Mutating a minibinder against a Chromobacterium lysozyme inhibitor domain

A tryptophan on one strand offered its broad indole ring to the binder at this site, in the company of other aromatic residues and several glutamates. The target was a C-type lysozyme inhibitor domain-containing protein from Chromobacterium, possibly just one domain of it, and the binder was a helical miniprotein of 80 residues. The structures and all effects on binding described here were a model's plausible guesses, and none was measured.

Target sequence: MKNKLLLPLALLPVLAWADCGAGAKTVFACTTKAGKKVELCDAGKTIRYAFGKPGAPEIALSVERKRASTGQWTGVGSPSYTVNVPNGDTVYTVFWGVDRNVESLPVEAGVHVYVKEKWAATVYCSGKKPILQEMEDIKLPAEVI

Starting binder sequence: MLLSREERVKRLVEEFREYFPYDELLRKIAASGNSTVSESTKNKIKHGIGLIQGEDYAEALDDEQFQELLDELVDYVISQ

Predicted complex (target, then binder):
Amino acid sequence: MKNKLLLPLALLPVLAWADCGAGAKTVFACTTKAGKKVELCDAGKTIRYAFGKPGAPEIALSVERKRASTGQWTGVGSPSYTVNVPNGDTVYTVFWGVDRNVESLPVEAGVHVYVKEKWAATVYCSGKKPILQEMEDIKLPAEVI
Amino acid sequence: MLLSREERVKRLVEEFREYFPYDELLRKIAASGNSTVSESTKNKIKHGIGLIQGEDYAEALDDEQFQELLDELVDYVISQ
């Protein structure tokens, strides 16, 4: 029987995905309606974005902090917070907001995907699972409108 | 009899609510005070208009016509 030390190597990608780890702060995390995970990490000099199944992310990005941006919108109606993570022609916009115009004050959260400035998809967090949101007042460049 | 301009604007804003990112974007434009909207934001709104009204309609808008429509969309959003 060969000692399959490669089993530990196969597990390393899982650990690198799951949480932001020591030295980084989780600023957004949710489970999507499809059962995948969205995670946004503040690692100081970089902002990290990951999406996919635990241990098998479809997307894993790390960008310099100055290339990310934030929306801090607290006006009448629907206050919302966003972090925009660019990757080439694609931008991933992590969003969290409360709709004050609906009596139940529902939270809407997830990721909008823009490709070449065209909306391509929105992935929503499950309303039945915990959502961690620490994007309010994050120190990033303000998004341009 | 065709719909009035005001009714067409109302319908377009209501259809944008089915496209959550564009509704969100219109609300951000309204909250920012409107003085300067980036070309990236204009391109996104124009793309949304194309999804709803047809690509040929959106491409036919010159800059002045687009800005007038955008202002009307934003004004309607503020009025809600």

That tryptophan was the target's Trp119, and the binder's Tyr19, Pro21 and Tyr22 lay against it. Further along the binder's second helix, Glu24 hydrogen-bonded to the target's His112 and Lys28 formed a salt bridge with its Glu143. The third helix faced the target's Tyr114, Glu117 and Lys118. Every mutation below was made in the binder, on the best design so far, called the current lead.

The first trial changed Phe20 to His and His47 to Tyr, and came out far ahead in the prediction. Phe20 had rested against the target's Phe95, Glu108 and His112, whereas His20 kept to His112. On the third helix, Tyr47 retained the contact with the target's Lys118 and also reached Trp119, while the binder's Lys28 gained a hydrogen bond to the target's Thr82. A larger ring at 47 and a more polar one near Glu108 could both have helped. The pair was carried forward as the current lead.

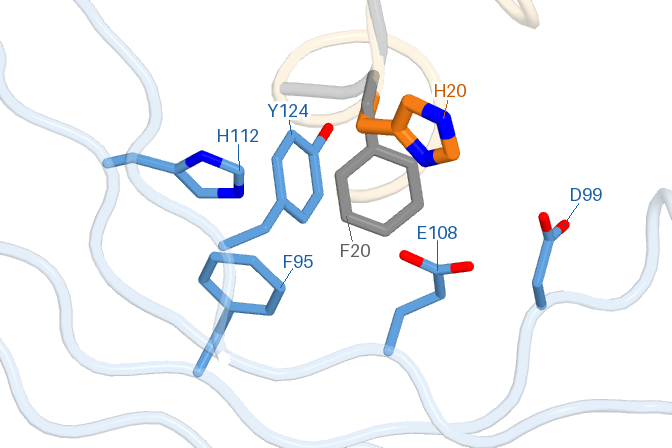
Phe20 to His near the target's Phe95, Glu108 and His112, with the old side chain gray, the new one orange and target residues blue. These views use one predicted model apiece and draw its polar contacts as dashes; some don't hold up in repeat predictions, and the text doesn't count them.

Pro21 to Lys, Tyr22 to Met and Thr41 to Val, in the second trial, were predicted to destabilize the complex greatly. Proline had fitted against the target's His112 and Trp119, but lysine only brushed His112 and its neighbours, and Met22 lost hold of Trp119. Val41 still met the target's Ile145, so the damage probably came from replacing two rings with flexible chains.

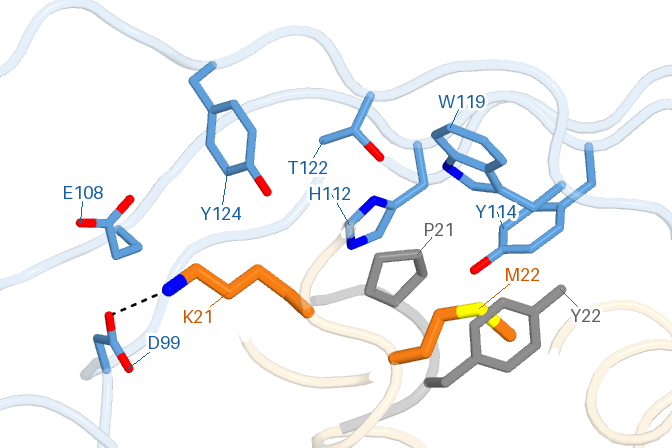
Pro21 to Lys and Tyr22 to Met near the target's His112 and Trp119.

The third trial, Pro21 to His with Tyr22 to Glu, gave a much poorer predicted binder. His21 preserved proline's contacts, but Glu22 found no lasting partner, and the binder's Tyr19 also left the target's Trp119. A carboxylate was probably a poor substitute for an aromatic ring against that indole.

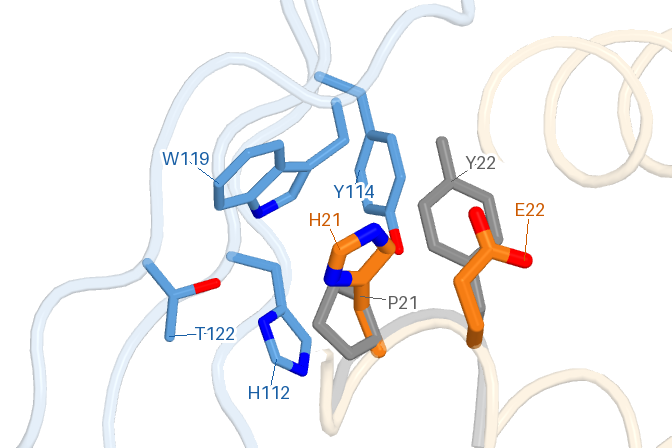
Pro21 to His and Tyr22 to Glu beside the target's His112 and Trp119.

Arg17 to Trp and Arg27 to Phe made the fourth trial inferior by the score. Trp17 touched the target's Asn101 as arginine had. Phe27 removed a positive charge from beside the target's Arg100, but gave up a hydrogen bond to Asn101 and made little contact in return. The binder's Lys28 lost its bond to Thr82 as well.

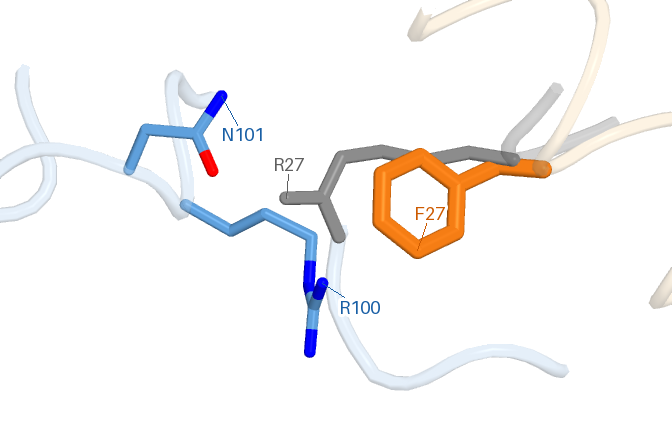
Arg27 to Phe near the target's Arg100 and Asn101.

In the fifth trial, Leu25 to Met and Leu51 to Met were predicted to be harmless, though no improvement. Met51 lay against the target's Trp119 just as leucine had, and Met25 only grazed its Tyr114, so these hydrophobic side chains seemed interchangeable. Lys28 again lost its bond to the target's Thr82, suggesting that this bond alone mattered little. The current lead stayed.

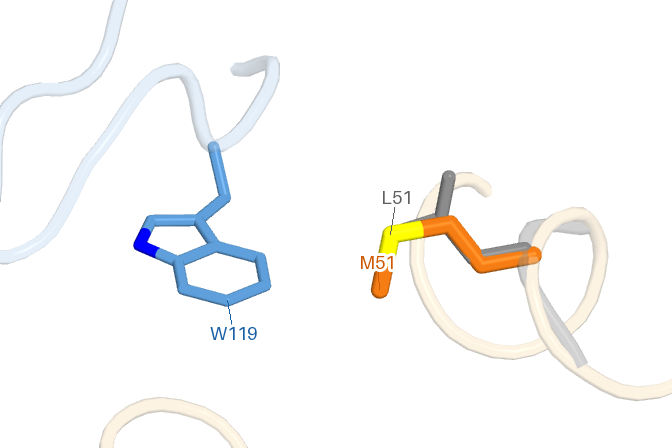
Leu51 to Met beside the target's Trp119.

The sixth trial combined Asp23 to Asn, Glu24 to Asp and Val37 to Thr, and fell far behind in the prediction. Glu24 had hydrogen-bonded to the target's Ser80 and His112, and aspartate, one carbon shorter, apparently could not reach. Asn23 lost the bond to the target's Asn101, and the more polar Thr37 hardly met its Ile145. Each conservative mutation had loosened a contact.

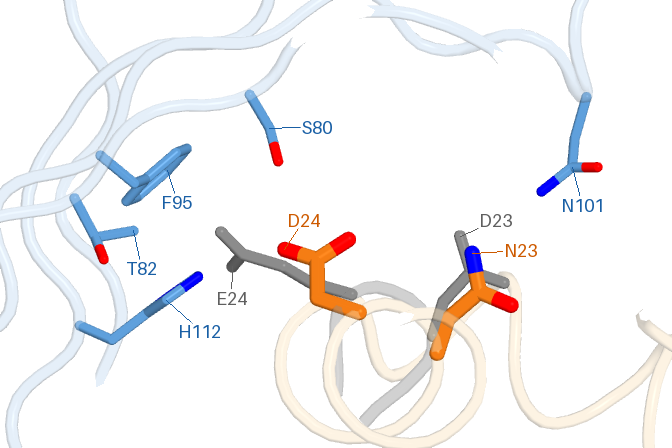
Glu24 to Asp and Asp23 to Asn near the target's Ser80, Asn101 and His112.

Lys28 to His and Thr41 to Gln, the seventh trial, were predicted to be very harmful. The model could no longer place the binder reliably, so only the old contacts offered clues. Lys28 had lain along the target's Trp73 while pairing with Glu143 and bonding to Thr82, a job ill suited to a shorter, mostly neutral histidine. Thr41 had touched the target's Ile145, and its replacement may have contributed.

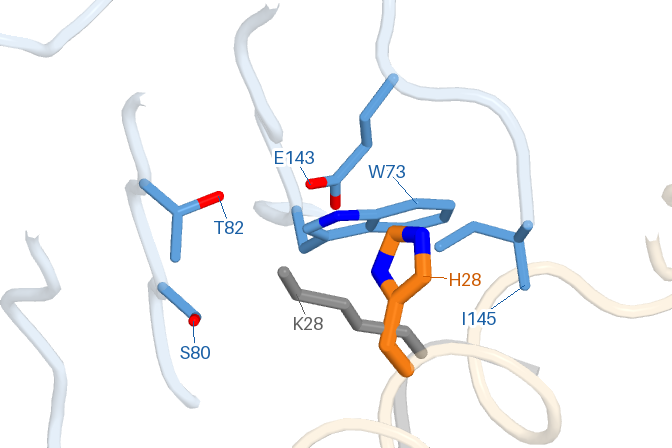
Lys28 to His, laid onto the earlier design's pose, near the target's Trp73, Thr82 and Glu143.

The eighth trial, with Ser38 to Leu, Ser40 to Val and Lys44 to Glu, was far inferior by the score. Its binding position was uncertain too. Ser40 had hydrogen-bonded to the target's Glu117, which a valine side chain cannot do, and Lys44 had rested against Tyr114 and Glu117, where a new negative charge would probably be repelled. Ser38 had bonded to the target's Ile145 through the backbone, so the effect of its side chain was less clear.

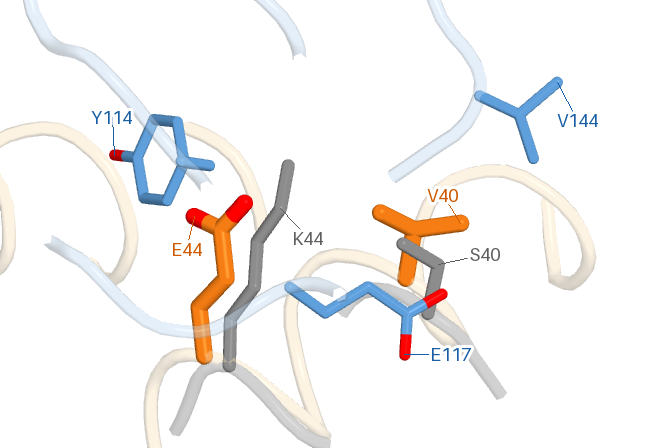
Lys44 to Glu and Ser40 to Val, laid onto the earlier design's pose, near the target's Tyr114 and Glu117.

Tyr19 to Leu, Pro21 to Gly and Val37 to Ala produced a far poorer predicted binder in the ninth trial. No dependable pose emerged. All three mutations shrank residues that had touched the target, at Trp119, His112 or Ile145, and glycine may also have loosened the start of the second helix.

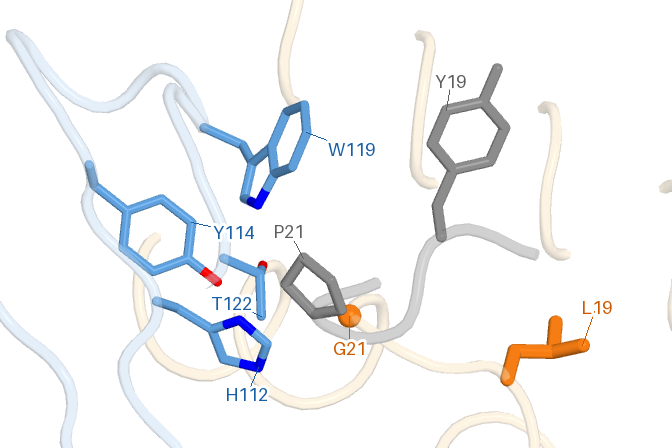
Pro21 to Gly and Tyr19 to Leu near the target's His112 and Trp119.

The tenth trial introduced Tyr22 to Phe, Glu24 to Met and Glu72 to Asp, which together were predicted to stabilize the complex. Met24 traded glutamate's hydrogen bonds for packing against the target's Thr82, Phe95 and His112, a partly aromatic patch that plausibly suited a flexible nonpolar chain. Phe22 stayed on Trp119 without needing a hydroxyl, and position 72 remained off the interface. The binder's Tyr47 also gained a hydrogen bond to the Trp119 backbone. With all three mutations, this became the current lead.

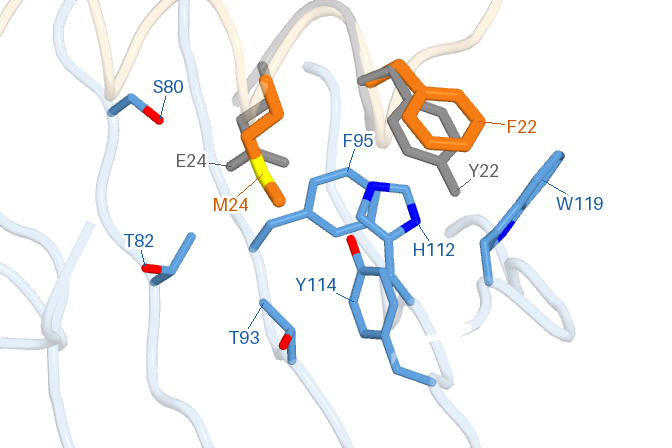
Glu24 to Met and Tyr22 to Phe near the target's Thr82, Phe95, His112 and Trp119.

Met24 to Glu, Arg27 to Lys and Leu51 to Phe put the eleventh trial behind in the prediction. The restored glutamate only skimmed the patch methionine had covered. Position 27 had no stable target contact before or after, and Phe51 still met the target's Trp119, making the loss of Met24 the likeliest cause.

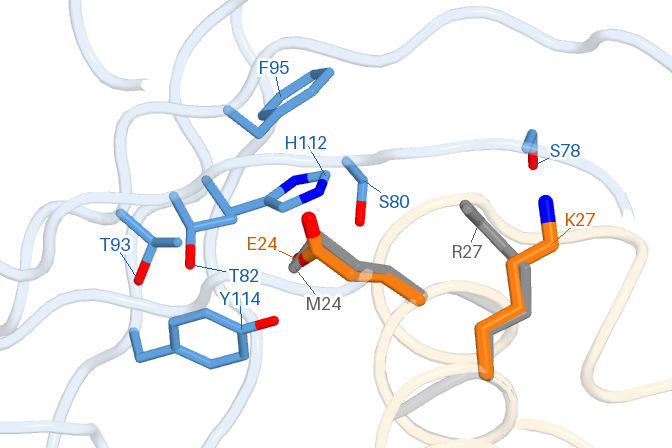
Met24 to Glu and Arg27 to Lys near the target's Thr82, Phe95 and His112.

In the twelfth trial, His20 to Ile, Pro21 to Gly and Tyr47 to Ile were predicted to destabilize the complex severely. The binder's placement became unreliable. In the current lead, His20 touched the target's Phe95 and hydrogen-bonded to Glu108 and His112, while Tyr47 bonded to the Trp119 backbone. Isoleucine side chains could make none of these bonds, and proline's contacts were removed too, so no single mutation could be blamed.

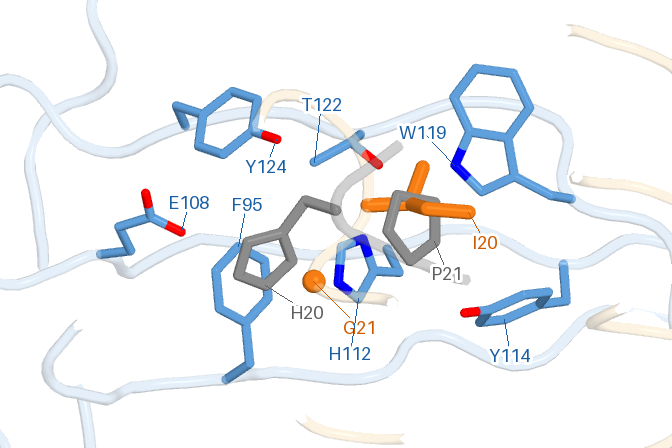
His20 to Ile and Pro21 to Gly near the target's Glu108, His112 and Trp119.

The thirteenth trial, Met24 to Gln with Arg27 to Asn, was predicted to be harmful. Gln24 kept contact with the target's Phe95 and hydrogen-bonded to His112 but left Thr82, while Asn27 gained a bond to the target's Arg100. The new polar contacts apparently did not make up for methionine's packing.

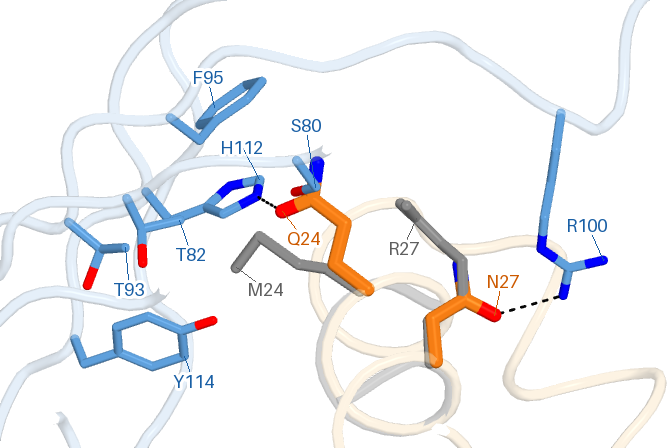
Met24 to Gln and Arg27 to Asn near the target's Phe95, Arg100 and His112.

Asn43 to Gly and Tyr47 to Leu left the fourteenth trial far behind in the prediction. Glycine gave up asparagine's hydrogen bond to the target's Glu117. Leu47 touched Glu117 and Lys118 but lost both the ring contact and the backbone bond with Trp119. A new salt bridge from the binder's Glu55 to Lys118 did not compensate.

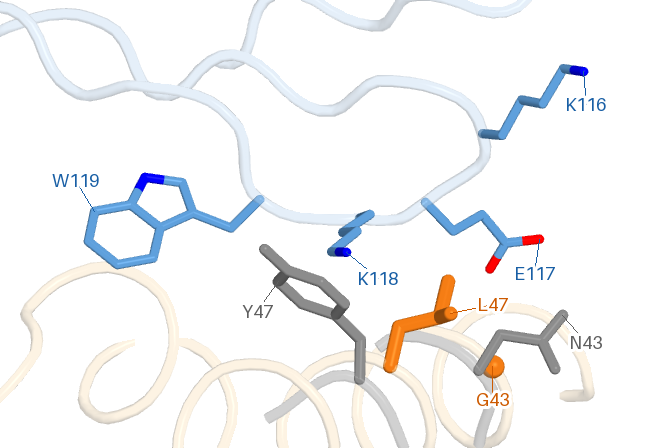
Tyr47 to Leu and Asn43 to Gly near the target's Glu117, Lys118 and Trp119.

The fifteenth trial, Arg27 to Asn with Gln67 to Asp, was about level by the score, and neither mutation was kept. Asn27 merely grazed the target's Trp73, and position 67 stayed clear of the target. Since Asn27 was tolerated here, Gln24 was probably responsible for the thirteenth trial's decline.

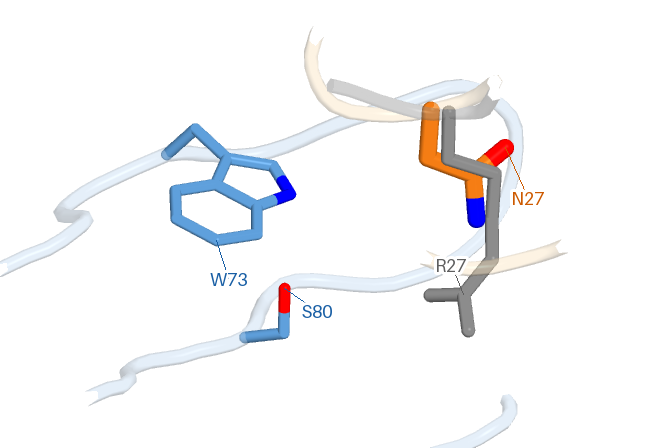
Arg27 to Asn near the target's Trp73 and Ser80.

Met24 to Ile, Lys28 to Trp and Asn43 to Lys were predicted to be strongly harmful in the sixteenth trial. Trp28 spread over the target's Trp73, Thr82, Thr93 and Phe95 but forfeited the Glu143 salt bridge. The branched Ile24 made only faint contact, and Lys43 lost the hydrogen bond to Glu117. The binder's Tyr19, Tyr47 and Leu51 each lost an interaction with Trp119, hinting that the bulky new ring had shifted the binder.

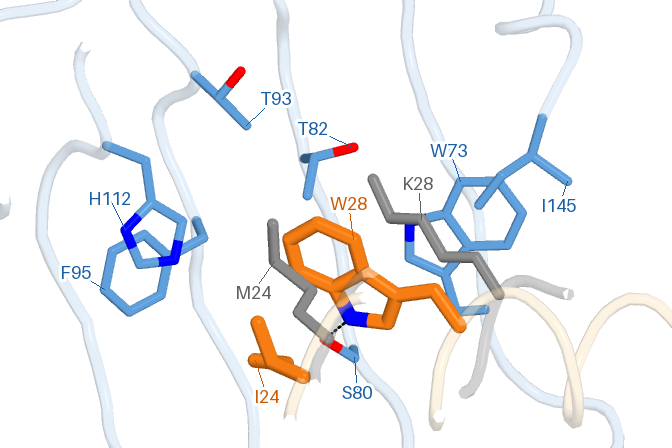
Lys28 to Trp and Met24 to Ile near the target's Trp73, Thr82 and Phe95.

In the seventeenth trial, Val37 to Phe, Lys44 to Leu and Tyr47 to Asn left predicted binding essentially unchanged. Asn47 lost the ring contact with the target's Trp119 yet preserved the backbone bond, which leucine had not. Leu44 kept the target's Tyr114 but left Glu117, while Phe37 settled against Ile145. Gains may have offset losses, and the current lead was retained.

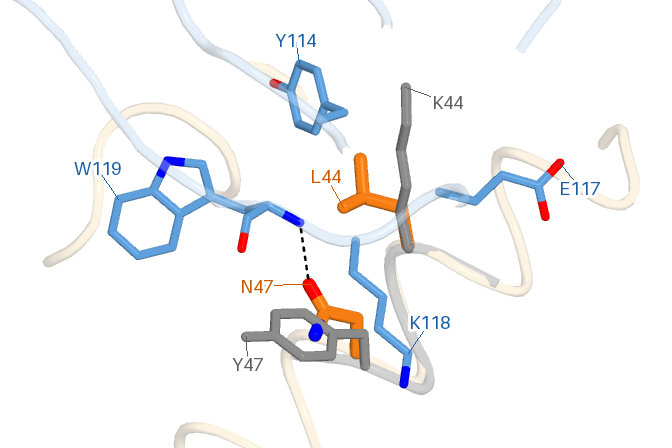
Tyr47 to Asn and Lys44 to Leu near the target's Tyr114, Glu117 and Trp119.

The best design overall came from the tenth trial and carried Phe20 to His, Tyr22 to Phe, Glu24 to Met, His47 to Tyr and Glu72 to Asp. It was a far better predicted binder than the start, with a confidently modelled interface.

Final binder sequence: MLLSREERVKRLVEEFREYHPFDMLLRKIAASGNSTVSESTKNKIKYGIGLIQGEDYAEALDDEQFQELLDDLVDYVISQ

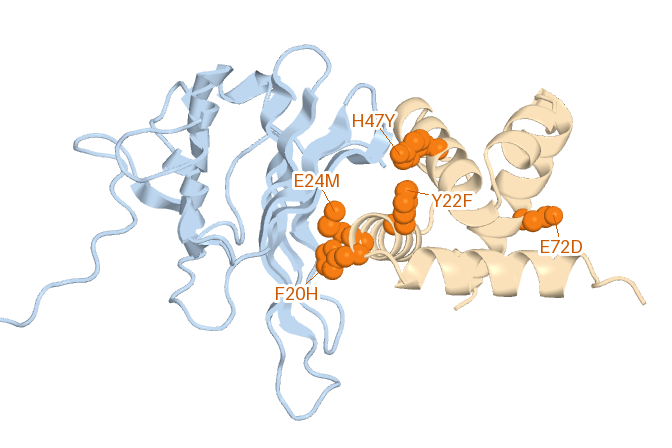
The whole final complex, with the target pale blue, the binder pale orange and side chains differing from the start as orange spheres.

The predictions favored surrounding the target's Trp119 with the binder's Tyr19, Pro21, an aromatic ring at 22 and a hydrophobic residue at 51. At 47 they favored a side chain able to hydrogen-bond to that tryptophan's backbone, such as tyrosine or possibly asparagine. The target's Phe95 and His112 were best served by methionine at 24, alongside histidine at 20 bonding to Glu108 and His112. Lys28 suited the target's Trp73 and Glu143, the hydrogen-bond donors Ser40 and Asn43 suited Glu117, and the backbone at 38 held Ile145.

Because mutations came in groups, these preferences remained inferences. The predictions argued against replacing Pro21 or Lys28, losing the ring at 22, putting polar or branched residues at 24, using aliphatic residues at 47, and removing donors or adding negative charge beside the target's Glu117.